Shaping a minibinder against a Myxococcaceae DUF4279 protein

A tyrosine on one strand of the target, a DUF4279 domain-containing protein from Myxococcaceae, offered a binder both a ring to lean on and a hydroxyl for hydrogen bonding. The site around it mixed hydrophobic side chains with glutamates and arginine-bearing loops. All structures and outcomes described here were computed, and none was measured in the laboratory.

Target sequence: MIVGVLRVSSPAFDVKAFLTRFPGLEPETVWRRGEPRQPRGEHADSGFHRTIVEAETGGEAVAEASRALTAMGPALEELRRLAVPCVVDFGMFIGGARRFTGSLALSPGDLRWFAEQGVGVTVSAYPASDEEDAEPASH

Starting binder, 78 residues: MKILEKIRVRVSSKRFMDIEAKKNDDGKFTFSYKLYDKSNPDKPIGSYSITMSADEDEFLDFVYDMLENHFPGRFKRL

Predicted complex (target, then binder):
Amino acid sequence: MIVGVLRVSSPAFDVKAFLTRFPGLEPETVWRRGEPRQPRGEHADSGFHRTIVEAETGGEAVAEASRALTAMGPALEELRRLAVPCVVDFGMFIGGARRFTGSLALSPGDLRWFAEQGVGVTVSAYPASDEEDAEPASH
Amino acid sequence: MKILEKIRVRVSSKRFMDIEAKKNDDGKFTFSYKLYDKSNPDKPIGSYSITMSADEDEFLDFVYDMLENHFPGRFKRL
């Protein structure tokens, strides 16, 4: 399973004004520079995040990201004009026999298309060992 | 031993992750999590644990930087 998160942020980004112009974006997280940050300090930039992919395979993940970003075309065009960095972070759990490998396959065409949208690609892998459902390994 | 944070993460529509950040008796810090299917929330399907030397602020920065960078708007303190 792969989860893709669109990340949009910049120190000079007026995120509140942007989201007012594009209300259909429905971000999961919005922050502004100077707002309190966990566990302490303040945000150094303004931005938003949105989950745009929940897929079982790398091919499905790329296709789903492409559809979501296409639906955001006017917003992405404005982000390019404003020079606000945009990245999709494709996250996956790796480890044990159940998750021995994970793959995200981007064709040359896919790479060109993401570049044309002004959207970077990050892949994030998280360790996860298998769990025994019925019996603990030891005590 | 002192539990510093317990956090639930929505990984996907079908899965969640429970994170525990703690200070051990030896002064080191443990970051651990268990991955669950929402359809069977009593049985973890994956786990991870790492113990590190740090001060408490550096450790909590690590925890929240990971959460904000990878699971934005998808976690809550328990």

At the start, the binder's His70 and Phe71 rested on that tyrosine, Tyr126, while its Val11, Met17, Tyr33 and Leu35 gathered around the target's Phe93. Binder aspartates paired with the target's Arg37 and Arg40, and binder arginines with its Glu28 and Glu54. Each step mutated the parent, meaning the best design up to that point.

The first step put asparagine in place of the binder's Lys43, leucine in place of Tyr64, tyrosine in place of Phe71 and threonine in place of Arg74. Predicted affinity decreased. Threonine, short and uncharged, could not keep the arginine's salt bridges to the target's Glu28 and Glu54. Tyr71 only grazed the target's Tyr126, and Leu64 lost touch with its Gln38. The whole binder also shifted, making the loss hard to assign.

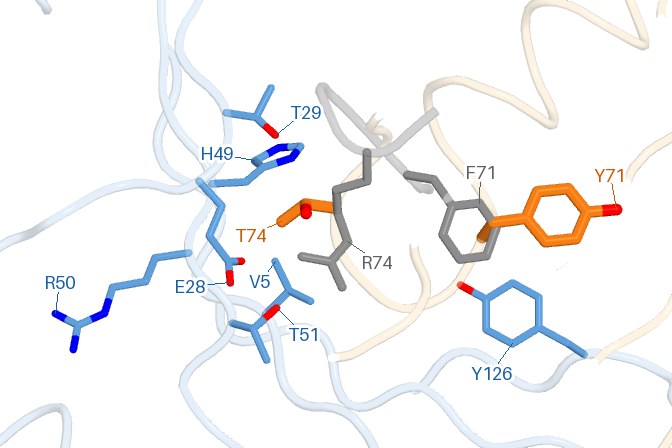
Threonine in place of Arg74 and tyrosine in place of Phe71 near the target's Glu28, Thr51 and Tyr126, with the old binder laid onto the new pose, old side chains gray, new ones orange and target residues blue. Dashes in these pictures mark polar contacts in a single prediction; the text follows the consensus of the predictions, so the two can differ.

With valine in place of Tyr48 and phenylalanine in place of Asp61, the binder underperformed in silico. Valine still lay against the target's Pro127, but the phenylalanine gave up a salt bridge to its Arg40 for only glancing contacts. The missing charge was the likelier cause.

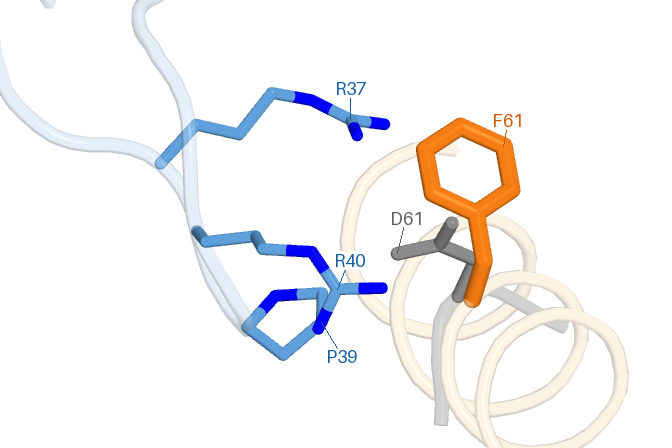
Phenylalanine in place of Asp61, with the target's Arg37, Pro39 and Arg40.

Lysine in place of Gly46 and histidine in place of Leu60 made a far poorer predicted binder. The lysine gained a salt bridge to the target's Asp130, and the histidine still met its Pro39. Elsewhere, however, the binder's Val11, Ser12 and Ser13 lost contacts with the target's Phe93, Met1 and Glu54, respectively. A long side chain at position 46 may have unsettled the fit.

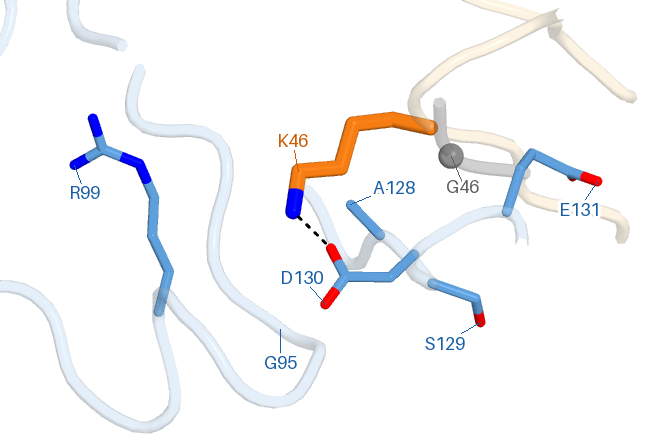
Lysine in place of Gly46, with the target's Ala128, Ser129 and Asp130.

Next came lysine in place of Ser12, isoleucine in place of Ser13, leucine in place of Tyr48 and histidine in place of Tyr64. By the model, this design was much less likely to bind, and it could not be placed reliably on the target. Isoleucine lacks the hydroxyl that Ser13 had offered the target's Glu54, but without a trustworthy structure this explanation remained a guess.

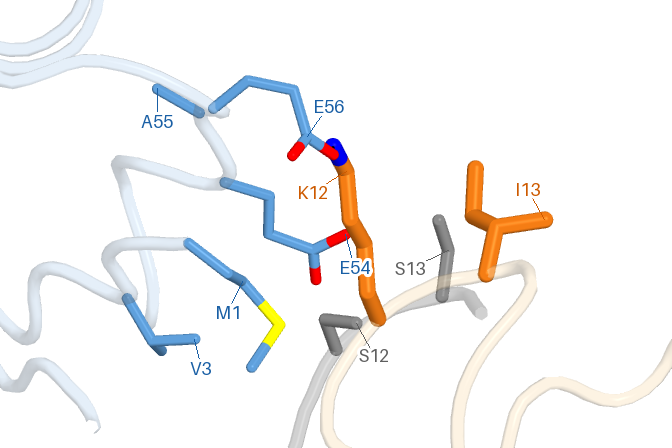
Lysine in place of Ser12 and isoleucine in place of Ser13, with the target's Met1, Val3 and Glu54.

Asparagine in place of Pro72, made alone, increased predicted affinity. The proline had leaned on the target's Val5, Thr29 and His49 and formed a backbone hydrogen bond to Thr29. Asparagine kept that bond and added one to His49, while the binder's His70 gained a backbone bond to the target's Arg7. Unlike proline, asparagine has a backbone NH and some freedom to turn, which may have helped the loop settle on this polar surface. This design became the parent.

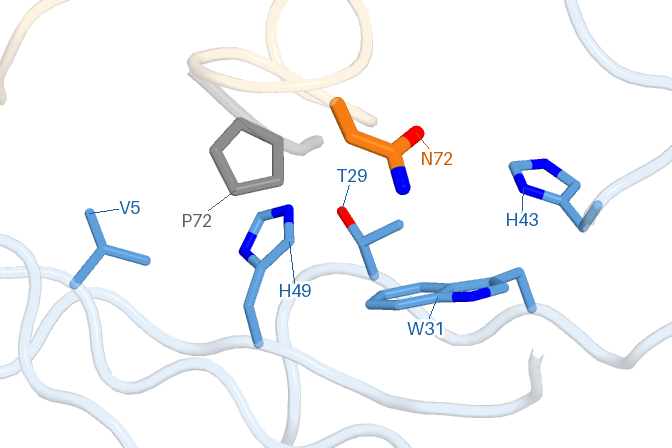
Asparagine in place of Pro72, with the target's Val5, Thr29 and His49.

Glutamine in place of His70 left predicted affinity about the same. It preserved the histidine's contacts with the target's Arg7 and Tyr126 and added a hydrogen bond to Ser124. Either polar side chain apparently served, and the parent was retained.

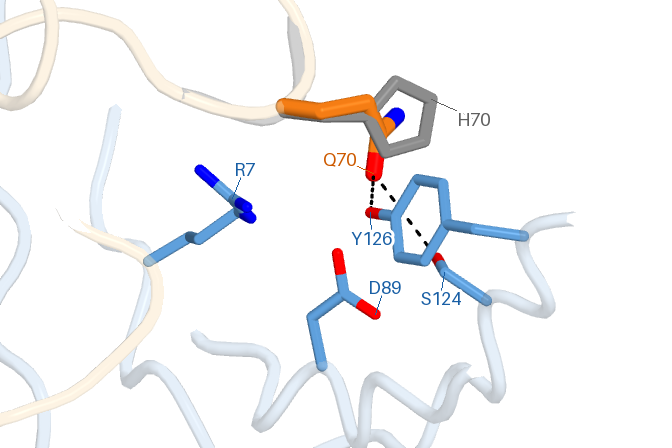
Glutamine in place of His70, with the target's Arg7, Ser124 and Tyr126.

The following step combined leucine in place of Ser47, glutamate in place of Asp61, aspartate in place of Asn72 and isoleucine in place of Arg74. Predicted affinity was lower. Glu61 maintained the salt bridge to the target's Arg40, and Leu47 the backbone pairing with its Ser129, but leucine could not replace the serine's hydrogen bond to Glu131. Asp72 lost its bonds to the target's Thr29 and His49, and Ile74 made no lasting contact. Any of these losses could have contributed.

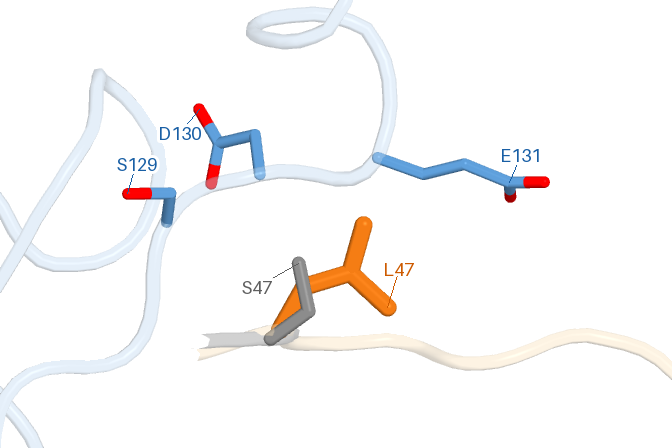
Leucine in place of Ser47, with the target's Ser129, Asp130 and Glu131.

On its own, threonine in place of Ser12 underperformed the parent in silico. Both side chains touched the target's Met1 and Glu54. Some contacts appeared elsewhere, while the binder's Glu68 left the target's Arg37, and these changes did not clearly explain the result.

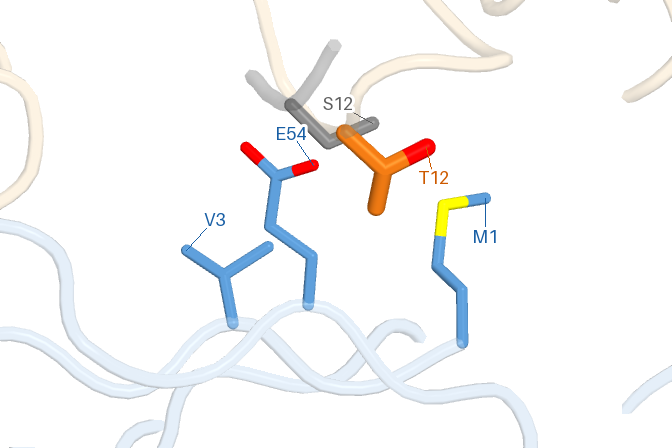
Threonine in place of Ser12, with the target's Met1, Val3 and Glu54.

Lysine in place of Arg15, isoleucine in place of Ala54, glutamine in place of Glu68 and lysine in place of Arg74 together made no real difference to predicted affinity. Lys15 still touched the target's Met1, and the binder's position 54 stayed off the interface. Gln68 traded packing against the target's Arg37 and Gln38 for a hydrogen bond to the Gln38 backbone. Lys74 left the target's His49 and only brushed Glu28 and Thr29. None of these mutations was kept.

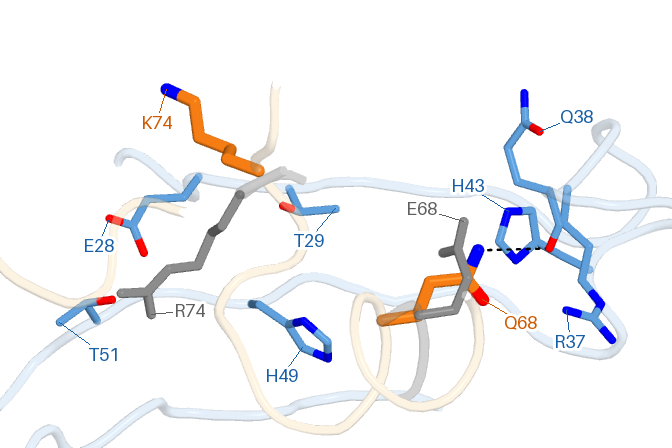
Glutamine in place of Glu68 and lysine in place of Arg74, with the target's Glu28, Arg37, Gln38 and His49.

With glutamate in place of Ile45, the binder was about as likely to bind as its parent, by the model. The backbone bond to the target's Arg99 survived, and new salt bridges reached Arg98 and Arg99. However, the binder's Arg15 and Arg74 now lay near the target's Arg98 and Arg7, respectively. That repulsion, or the cost of stripping water from charges, may have cancelled the benefit, and the parent stood.

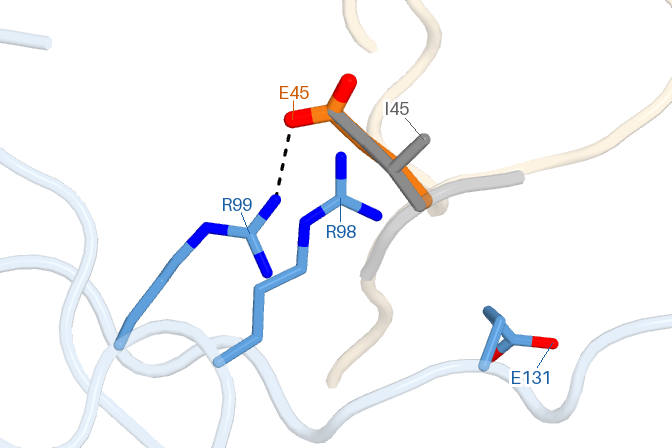
Glutamate in place of Ile45, with the target's Arg98, Arg99 and Glu131.

Phenylalanine in place of Met66, with lysine in place of Arg74, gave a better predicted binder. The methionine had made no lasting contact, whereas the new ring lay against the target's Tyr126. Lys74 moved from the target's His49 to Glu28. The binder's Phe71 also reached the target's Phe93 and took over the backbone bond to Arg7, and its Glu68 formed a salt bridge with Arg37. A fuller aromatic cluster was a plausible reason, although Phe66 was never tested alone. Both mutations passed into the new parent.

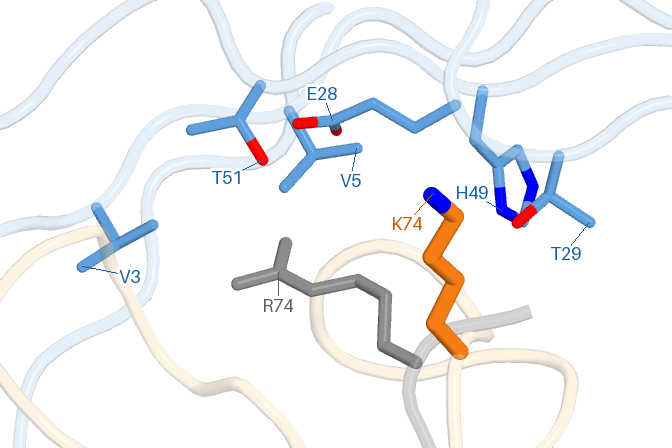
Lysine in place of Arg74, with the target's Glu28, Thr29 and His49.

Another step introduced tyrosine in place of Lys14, tryptophan in place of Tyr33, alanine in place of Gly46 and tyrosine in place of Phe71. Predicted affinity decreased sharply. Tyr14 gained contacts with the target's Met1 and Glu56, and Trp33 spread over Phe93, Pro127 and Ala128, but without the old hydrogen bond to the Pro127 backbone. Tyr71 let go of the target's Phe93 and Arg7, and Val11 also left Phe93. Ala46 made little contact. The larger rings may have crowded the cluster, though the loss of glycine could also have mattered.

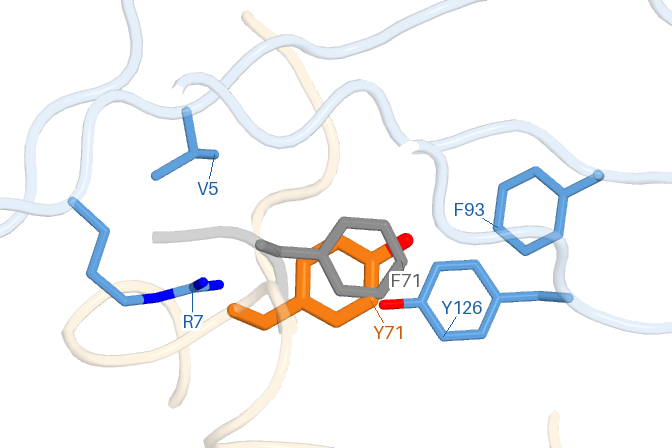
Tyrosine in place of Phe71, with the target's Arg7, Phe93 and Tyr126.

Carrying threonine in place of Ser12, histidine in place of Arg15, isoleucine in place of Leu35 and tyrosine in place of Phe75, the next design outperformed the parent in silico. Thr12 touched the target's Met1 and Val3 as well as Glu54, and Phe71 reached Val3 too. His15 and Ile35 kept their predecessors' contacts with the target's Met1 and Phe93, and Tyr75 just skimmed its Gln38. Better packing around Val3 may have helped, but since Thr12 alone had fared worse, any benefit from it depended on its surroundings. All four mutations were carried forward.

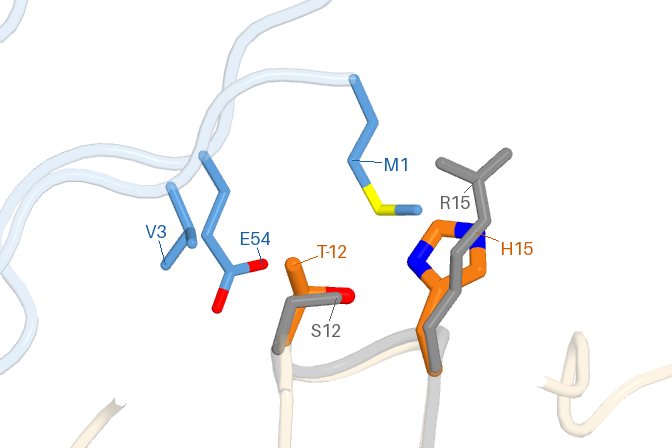
Threonine in place of Ser12 and histidine in place of Arg15, with the target's Met1, Val3 and Glu54.

Serine in place of Thr12, arginine in place of His15, proline in place of Asn72 and phenylalanine in place of Tyr75 restored four starting residues. Predicted affinity was much lower. Positions 12 and 71 both lost the target's Val3, and proline could not form the hydrogen bond that Asn72 had by then made with its Glu28. Salt bridges from the binder's Arg10 to the target's Glu54, and from Glu68 to Arg37, also disappeared. The result agreed with the earlier preference for Asn72 without isolating it.

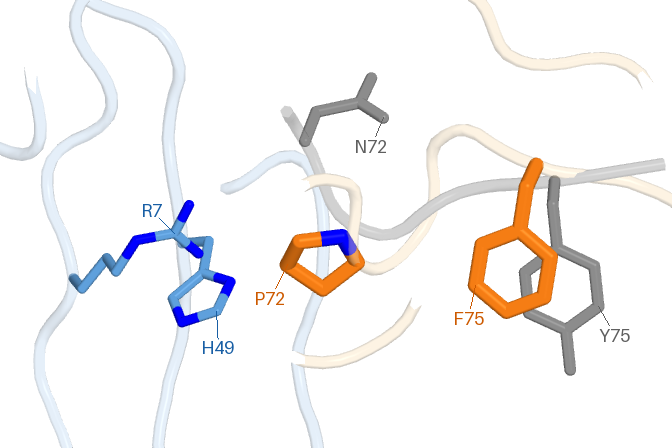
Proline in place of Asn72 and phenylalanine in place of Tyr75, with the target's Arg7 and His49 and the old binder laid onto the new pose.

Phenylalanine in place of both Tyr33 and Pro44 yielded a poorer predicted binder. Lacking a hydroxyl, Phe33 lost the hydrogen bond to the backbone of the target's Pro127. Phe44 touched the target's Glu132 instead of Glu131, an acidic stretch with little to offer a nonpolar ring. The binder's Arg10 also lost its salt bridge to the target's Glu54.

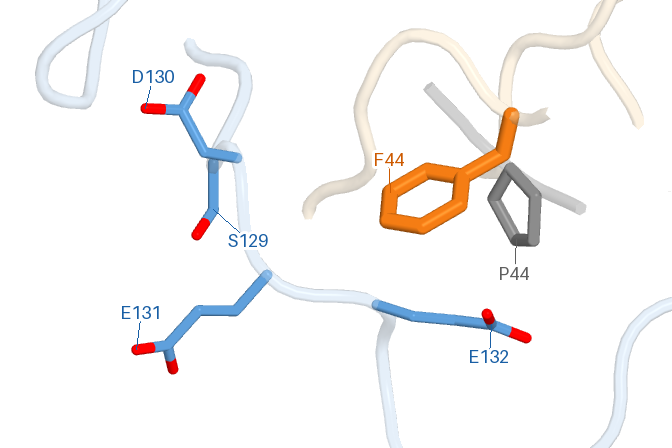
Phenylalanine in place of Pro44, with the target's Glu131 and Glu132.

Valine in place of Leu60, aspartate in place of Asn72, arginine in place of Gly73 and isoleucine in place of Tyr75 left the binder less likely to bind, by the model. Val60 met the target's Pro39, Arg73 paired with its Glu28, and Ile75 made no lasting contact. Asp72 bonded to the target's Thr29 and His49 but left Glu28, perhaps repelled by the like charge. Meanwhile Thr12 and Phe71 lost the target's Val3, and Phe71 its bond to Arg7, which may have outweighed the gains.

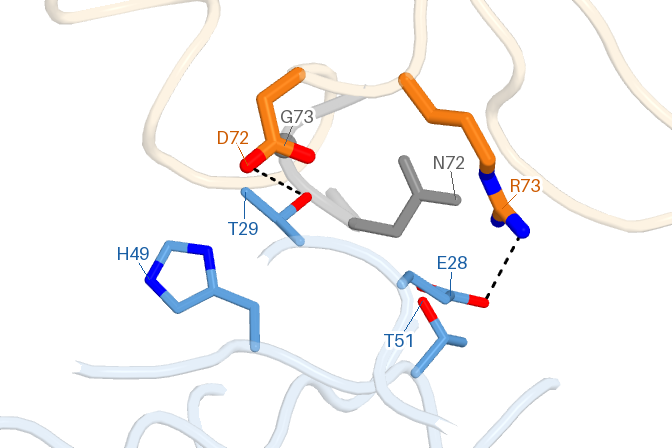
Aspartate in place of Asn72 and arginine in place of Gly73, with the target's Glu28, Thr29 and His49 and the old binder laid onto the new pose.

The best design overall therefore carried Thr12, His15, Ile35, Phe66, Asn72, Lys74 and Tyr75. Its predicted affinity was far higher than that of the starting binder, and its interface was modelled with confidence.

Final binder: MKILEKIRVRVTSKHFMDIEAKKNDDGKFTFSYKIYDKSNPDKPIGSYSITMSADEDEFLDFVYDFLENHFNGKYKRL

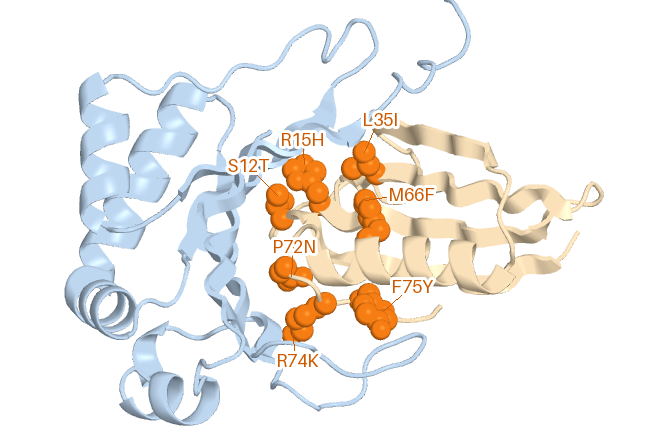
The whole final complex, with the target pale blue, the binder pale orange and the side chains that differ from the start as orange spheres.

The predictions favored a hydrophobic center: binder Val11, Met17 and Ile35 on the target's Phe93, Phe66 on its Tyr126, and Phe71 touching both of those rings and Val3. Around this they favored neutral hydrogen-bonding side chains, with Ser13 at the target's Glu54, Tyr33 at its Pro127 backbone, Ser47 at Glu131, histidine or glutamine at position 70 beside Tyr126, and Asn72 at Glu28 and Thr29. At the rim, the best design set acidic residues at positions 61, 65 and 68 against the target's Arg40 and Arg37, and basic ones at 10 and 74 near its Glu28.

The predictions disfavored proline at binder position 72. Designs also fared worse with aspartate there, tyrosine at 71, a replacement for Gly46 or Tyr33, or no charge at 61 or 74, although those mutations always came with others. Extra salt bridges and hydrogen bonds at the edge did not by themselves raise predicted affinity, and the favored designs were those that kept the central packing and its surrounding polar contacts together.